The target is rubrerythrin from Bacillales.

Target sequence: MYSINQEEMKQFLADLQHAINGEYSAVECYGKMAGLASNQKEQEQILEIRQDEKKHLQQFMQIYAALTGKQYQPKITEECPANYRLALLAAFEDEQNTTDFYHELADRAPQAQIRKLFRRAAADEQHHAVWFLSYLTIR

Starting minibinder sequence: DLPLDGMTAEQKAEFYQAFWALLDELVEELGDDFDFLTYAFDENGEFTPAFRAFKRRAKQIYEERAAAAQ

A model of the two together, with the target as the first chain:
């Protein structure tokens, strides 16, 4: 039986809010990046990555609502560079950091089903980072 | 909707312990096919009747434990 104290639950909910804001920021930025993509194949992949971020956003907001009874209002917390290659670099770094963050969230998740969801999300973010890295290096 | 308004931080923690214990029982009963978000939310993003009942039961268990501790 999993047991989580009050302070751990408070911290988990705060980290979940950070995750929601990060996903919300990524959905907005990757939409702009797709409009700047250098070719159709690259654009289509960025839009697929954006769909994954939309799925993560919905899932995390649902977890927050199920645990708190309240709907969290997402906020933009990250800037999206207007230059395409600078945006690719920022996205790559953000995806690497987010991979680690989602593993940490999984480590502290209060329940096994929620932990599994964050492990899957971390795997997605790592896969996205590889795509962004490939676009930075194949030129 | 979870009626957590008016609870102290300690009361919330005790409520969540009942909530998690009840959820673990449900997962054990339903096995690998259980998916919490599909259980909790319908196609329209509203809480399912099953999850509303689950929340009421979790609150009932919490209230029974709190009364017994007095």
């Amino acid at each position: 039986m999993y047991s989580i104290n009050q302070e751990e639950m408070k911290q988990f909910l705060a980290d979940l809010q950070h995750a929601i804001n990060g996903e919300y920021s990524a959905v907005e930025c990757y939409g702009k990046m797709a409009g700047l993509a250098s070719n159709q194949k690259e654009q289509e992949q960025i839009l697929e990555i954006r769909q994954d971020e939309k799925k993560h956003l919905q899932q995390f907001m649902q977890i927050y609502a199920a645990l708190t009874g309240k709907q969290y209002q997402p906020k933009i917390t990250e800037e999206c560079p207007a230059n395409y290659r600078l945006a690719l670099l920022a996205a790559f770094e953000d995806e690497q950091n987010t991979t680690d963050f989602y593993h940490e969230l999984a480590d502290r998740a209060p329940q096994a089903q929620i932990r599994k969801l964050f492990r899957r999300a971390a795997a997605d973010e790592q896969h996205h980072a590889v795509w962004f890295l490939s676009y930075l290096t194949i030129r | 909707d979870l009626p957590l308004d008016g609870m102290t931080a300690e009361q919330k923690a005790e409520f969540y312990q009942a909530f998690w214990a009840l959820l673990d029982e449900l997962v054990e009963e339903l096995g690998d096919d259980f998916d919490f978000l599909t259980y909790a939310f319908d196609e329209n993003g509203e809480f399912t009747p099953a999850f509303r009942a689950f929340k009421r039961r979790a609150k009932q268990i919490y209230e029974e434990r709190a009364a017994a501790a007095q």

All structures and outcomes described here are computed predictions, not experimental measurements.

The first mutant carries D5E, in a binder loop where Asp5 only grazes the target's Lys70. It is predicted to perform about on par with the starting design, which is retained. Glu5 finds no lasting contact, so the longer acid appears to add nothing.

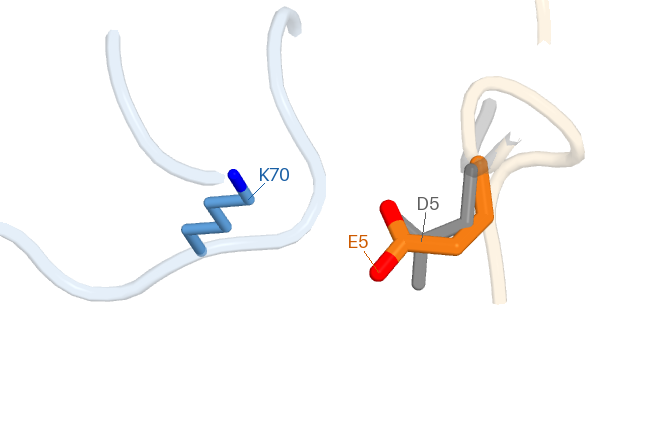
D5E is shown beside target Lys70, with the old side chain in gray, the new one in orange and the target in blue. Dashes in these pictures mark polar contacts in a single prediction; the text goes by what most predictions agree on, which may be fewer bonds.

The next mutant pairs D5E with A13E in helix 1, where Ala13 rests against target Gln6. In the model, the pair makes the binder less sticky, and it is set aside. No reliable bound arrangement emerges. Since D5E alone changes little, the likely cause is the charged Glu13 at a close contact.

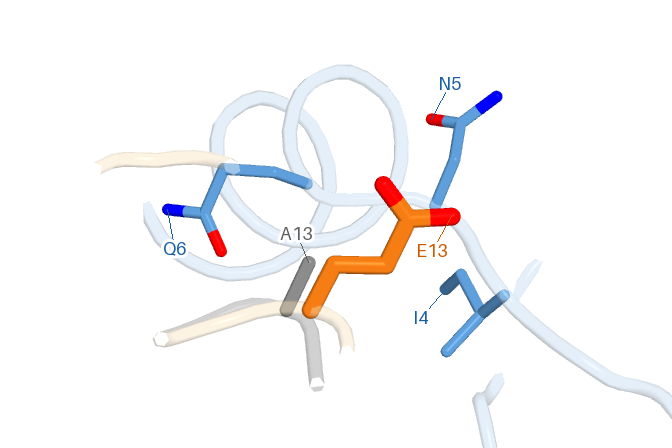
A13E is shown with target Ile4, Asn5 and Gln6.

Y16L, F47V and F51M replace three aromatic residues. Tyr16 lies against target Met9 and Leu67 and hydrogen-bonds to the Leu67 backbone, Phe47 covers target Ala65 and Ala66, and Phe51 also meets Ala66. The combination is computed to be strongly affinity-reducing and is dropped. The binder cannot be placed with confidence, perhaps because this nonpolar patch needs broad rings over it, though no single mutation can be blamed.

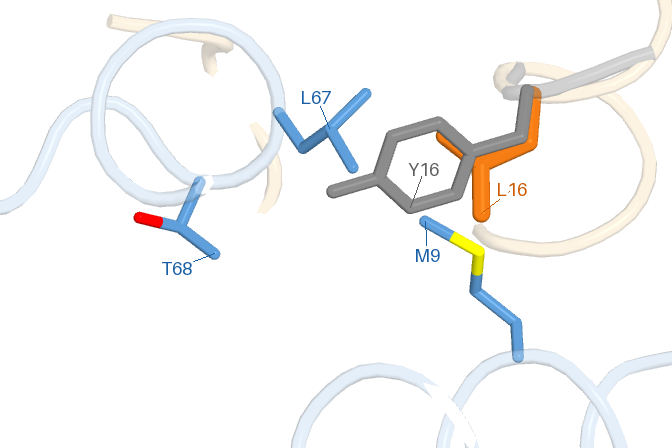
Y16L, overlaid on the earlier design's pose, is shown with target Met9, Leu67 and Thr68.

L2E changes a loop leucine that touches target Leu67, Thr68 and Gly69, while K55R changes a helix 3 lysine with no regular partner. This sequence is predicted to bind much more tightly and becomes the best design so far. Glu2 gives up the leucine's contacts, but Arg55 hydrogen-bonds to the backbone of target Ala66 and Leu67, and binder Phe19 settles on the same residues. Binder Tyr16 loses its hydrogen bond and reaches target Leu13. Arginine suits the exposed carbonyls at a helix end, which may explain the gain, although neither mutation is tested alone.

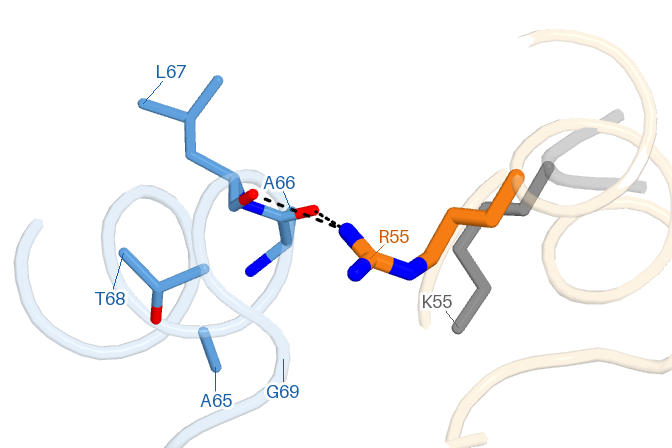
K55R is shown with the target stretch from Ala65 to Gly69.

L37Y alters helix 2, where Leu37 leans on target Gln59 and Gln62. The prediction is much worse binding, so leucine stays. Tyr37 additionally reaches target Ile63 and Leu117, but binder Phe41 loses its hold on target Ala65 and Ala66. The polar hydroxyl may sit poorly in this nonpolar recess and upset the neighboring packing.

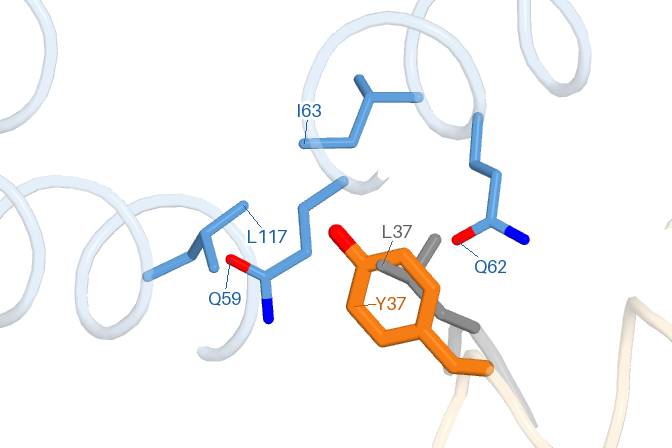
L37Y is shown with target Gln59, Gln62, Ile63 and Leu117.

L4S, F51V and R55L come together. Leu4 brushes target Leu67 and Thr68, Phe51 touches Ala66, and Arg55 bonds to the target backbone. The mutant is predicted to perform far worse than the best design so far and is discarded. Its placement is uncertain. A leucine side chain cannot supply arginine's hydrogen bonds, and the smaller residues at 4 and 51 may add to the loss.

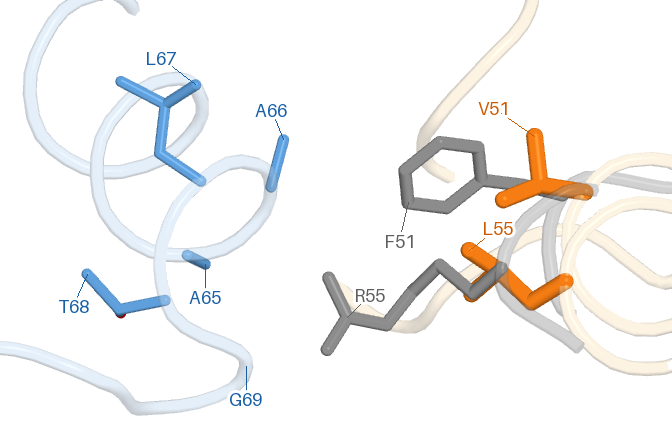
R55L and F51V are shown with target Ala65 through Gly69.

A21S adds a hydroxyl to a helix 1 alanine lying against target Met1. The modelled binder is hardly more or less sticky, and Ala21 is kept. Ser21 only skims Met1, suggesting that this contact matters little.

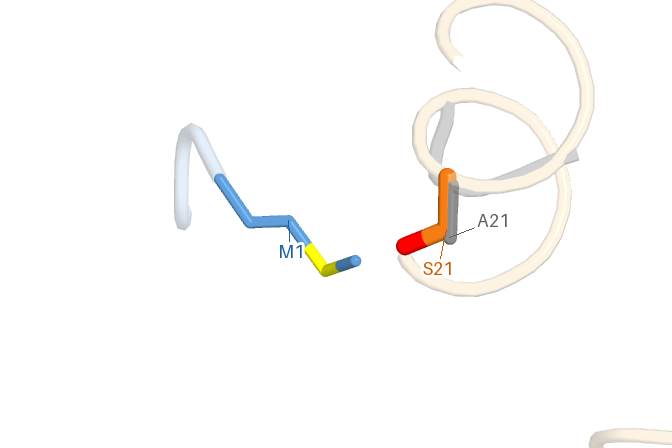
A21S is shown beside target Met1.

W20Q replaces a helix 1 tryptophan lodged among target Leu67, Pro110, Gln111 and Ile114, and D35H replaces a loop aspartate at the fringe of target Gln113. The pair is predicted to reduce affinity sharply and is not kept. No dependable complex results. Exchanging a large ring for a polar amide in a mostly nonpolar site is the likelier cause, but D35H may contribute.

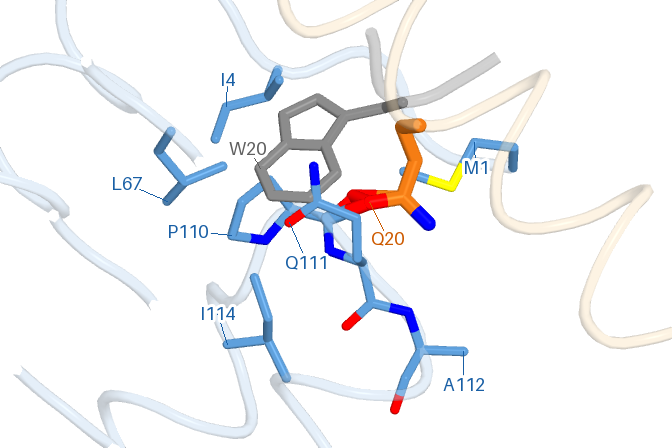
W20Q is shown with target residues including Leu67, Pro110, Gln111 and Ile114.

P3S changes a loop proline in faint contact with target Thr68 and Lys70. The sequence is expected to bind more tightly and becomes the best design so far. Ser3 rests against Lys70, while a backbone hydrogen bond between binder Glu10 and target Gln6 disappears. Without proline's constraint, the loop may fit the target more closely.

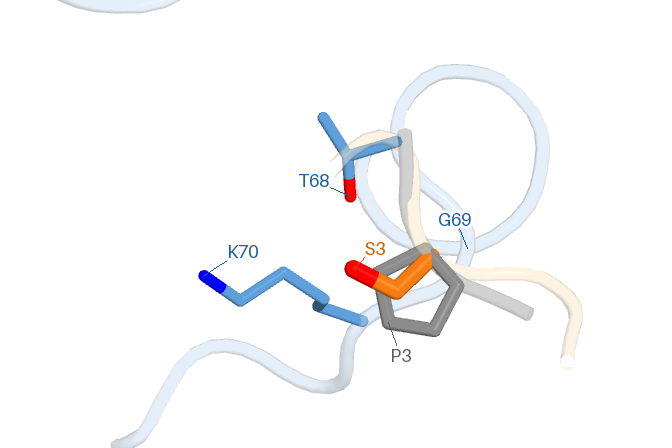
P3S is shown with target Thr68, Gly69 and Lys70.

Y16W, L23E and F47M affect separate patches: Tyr16 touches target Met9, Leu13 and Leu67, Leu23 meets target Gln111, and Phe47 spans target Ala65, Ala66 and Gly69. The forecast is far weaker binding, and none is carried forward. With no trustworthy bound structure, crowding at 16, a new charge at 23 and the missing ring at 47 all remain possible causes.

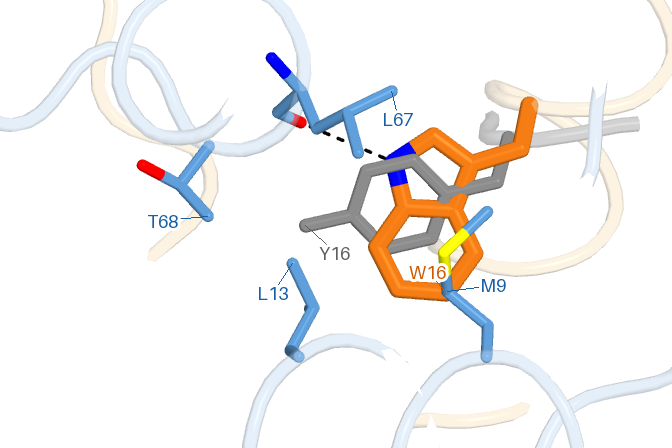
Y16W is shown with target Met9, Leu13, Leu67 and Thr68.

L4S, D5G and F34I all fall in loops. Leu4 now touches target Thr68, Asp5 forms a salt bridge with target Lys70, and Phe34 meets target Gln113 through packing and a backbone hydrogen bond. This mutant is computed to fall far below the best design so far and is dropped. Its contacts cannot be read reliably, but glycine cannot form the salt bridge, and looser loops may compound that loss.

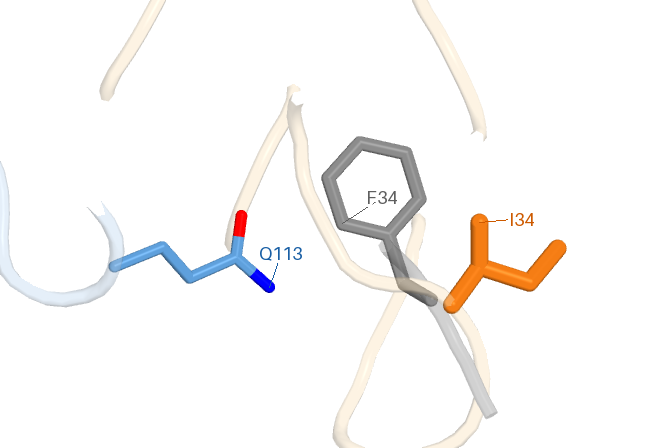
F34I is shown beside target Gln113.

A9L, D35E and F47A follow. Ala9 and Asp35 lightly touch target Gln6 and Gln113, respectively, while Phe47 covers target Ala65, Ala66 and Gly69. The mutations leave the modelled binder much less sticky and are not retained. Leu9 gains target Gln6 and Lys10, and Glu35 remains marginal. Ala47 makes no lasting contact, and binder Phe41 slips off Ala65. Uncovering the target's alanines probably outweighs the new packing.

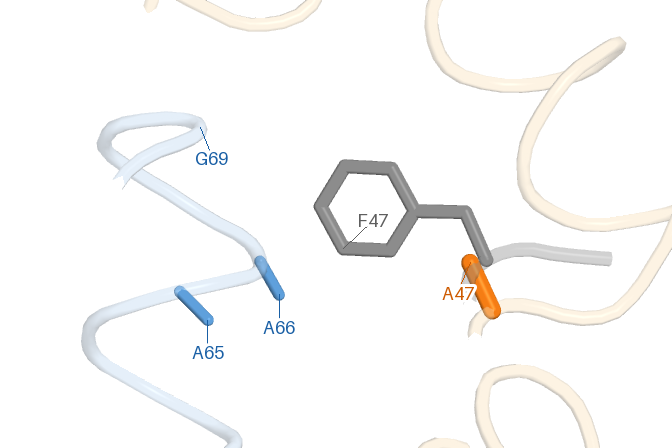
F47A is shown with target Ala65, Ala66 and Gly69.

F19H and F34R replace Phe19, on target Ala66 and Leu67, and Phe34, on target Gln113. Together they are predicted to be strongly affinity-reducing, so both phenylalanines stay. The model finds no convincing placement. Histidine may be too polar for the nonpolar patch, though its effect cannot be separated from that of Arg34.

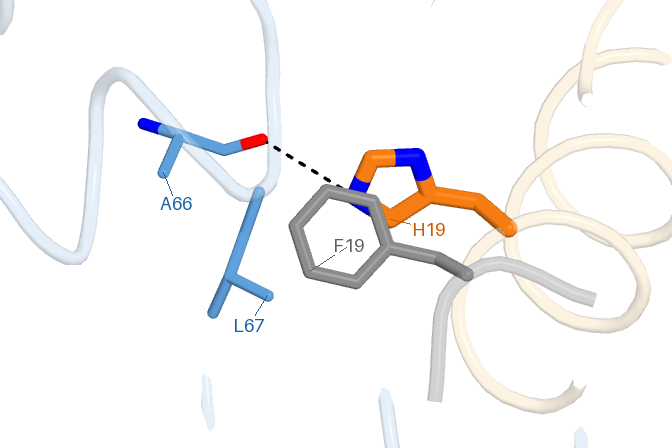
F19H is shown with target Ala66 and Leu67.

Another mutant combines A9D, W20F and Y62Q. Ala9 grazes target Gln6, Trp20 sits among target Met9, Leu67, Pro110, Gln111 and Ile114, and binder Tyr62 has no stable target contact. The sequence is predicted to bind more tightly and becomes the best design so far. Asp9 meets Gln6 and forms a salt bridge with target Lys10. Phe20 keeps most of tryptophan's partners, trading target Ile114 for Ile4, and binder Gln62 stays off the interface. The salt bridge or the fit of the smaller ring could account for the gain.

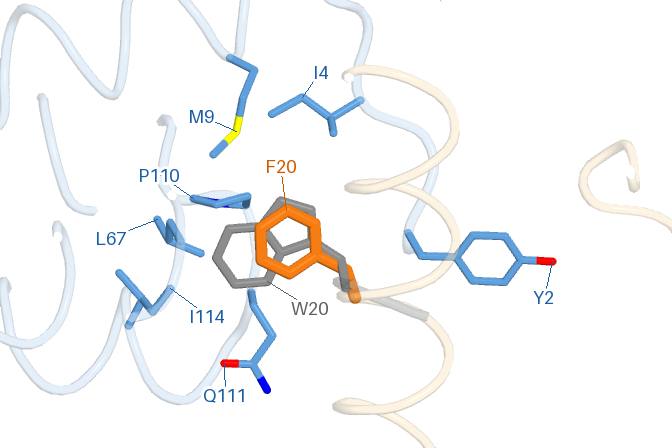
W20F is shown with target residues including Ile4, Met9, Leu67, Pro110, Gln111 and Ile114.

D9W, A13L and F51L are then applied. Asp9 contacts target Gln6 and pairs with Lys10, Ala13 now only brushes Gln6, and Phe51 rests on target Ala66. The prediction is better binding, making this the best design so far. Trp9 spreads over target Gln6, Met9, Lys10 and Leu13. The binder's own Leu13 meets target Ile4, Asn5 and Gln6, Leu51 retains Ala66, and binder Gln17 gains a hydrogen bond to the backbone of target Tyr2. Broader packing along helix 1 seems to more than repay the lost salt bridge.

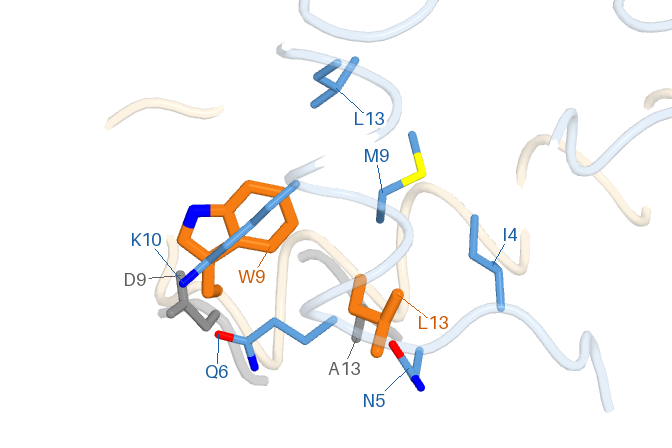
D9W and A13L are shown with target Ile4, Asn5, Gln6, Met9, Lys10 and Leu13.

F15I, Y16F and F34V come next. Phe15 skims target Leu67, Tyr16 lies on target Met9, Leu13 and Leu67, and Phe34 has a backbone hydrogen bond with target Gln113. The mutant is predicted to perform far worse than the best design so far and is set aside. Phe16 keeps tyrosine's partners, but Ile15 loses touch, and neither Val34 nor binder Phe36 bonds to Gln113. A disturbed loop is a plausible cause, although these modest changes do not fully explain so large a drop.

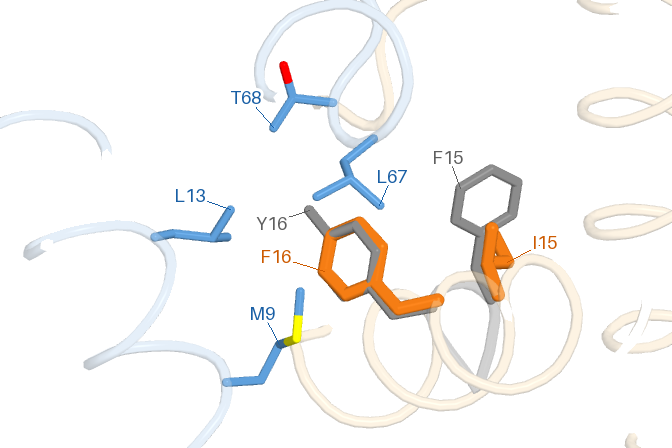
Y16F and F15I are shown with target Met9, Leu13, Leu67 and Thr68.

S3E, F19I and F41T change Ser3, loosely beside target Thr68 to Lys70, Phe19, on target Ala66 and Leu67, and Phe41, across target Gln62, Ala65 and Ala66. They render the binder much less sticky in the model and are discarded. Glu3 has no steady partner, Ile19 keeps only Leu67, and Thr41 hydrogen-bonds to target Gln62. That bond apparently cannot make up for the rings lifted off the alanines.

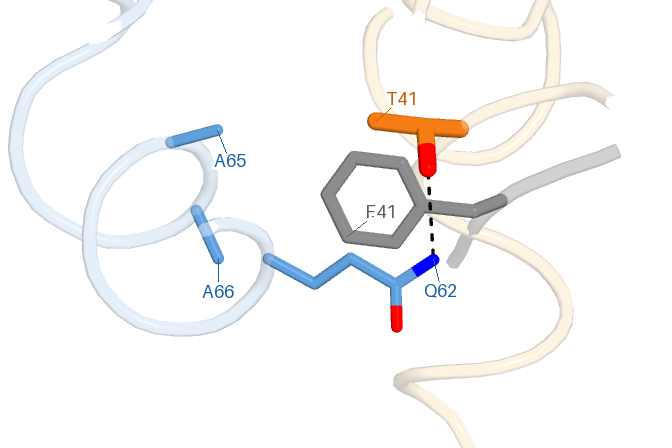
F41T is shown with target Gln62, Ala65 and Ala66.

L37F replaces Leu37, which now touches target Gln59, Gln62 and Ile63. It is computed to be roughly affinity-neutral, and leucine remains. Phe37 adds target Leu117, but binder Phe34 and Phe36 lose their backbone hydrogen bonds with target Gln113, perhaps cancelling the benefit. Tolerance of this ring points to the hydroxyl as the trouble in L37Y, though the surrounding design differs.

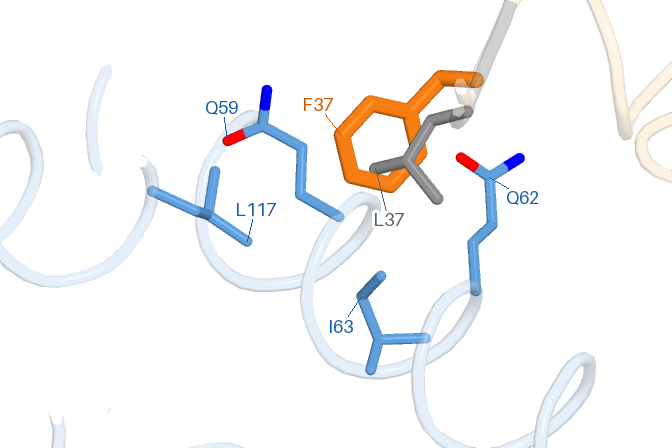
L37F is shown with target Gln59, Gln62, Ile63 and Leu117.

The best design overall carries L2E, P3S, A9W, A13L, W20F, F51L, K55R and Y62Q. It is predicted to bind far better than the start, with a confidently modelled interface.

Final sequence: DESLDGMTWEQKLEFYQAFFALLDELVEELGDDFDFLTYAFDENGEFTPALRAFRRRAKQIQEERAAAAQ

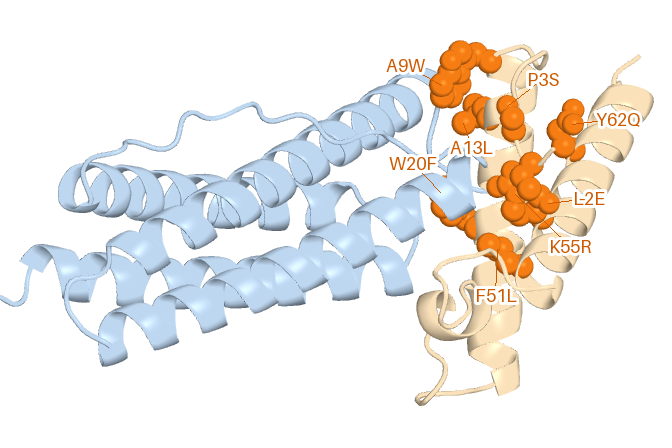
The final complex is shown with the target in pale blue, the binder in pale orange and the side chains that differ from the start as orange spheres.

The predictions favor a binder that covers target Ala65, Ala66 and Leu67 with aromatic side chains: Tyr16, Phe19, Phe41, Phe47 and a ring at 20, where phenylalanine suffices. Leucine serves at 51, and arginine at 55 offers hydrogen bonds to the backbone at the end of that target helix. Large nonpolar residues at binder positions 9 and 13 extend the interface over the target's N-terminal region. Position 37 accepts leucine or phenylalanine, and the favored design keeps binder Asp5 paired with target Lys70 and the segment around Phe34 bonded to target Gln113. The predictions argue against tyrosine at 37, glutamate at 13, and small or polar replacements for the central rings, though most of these preferences rest on mutations made in combination.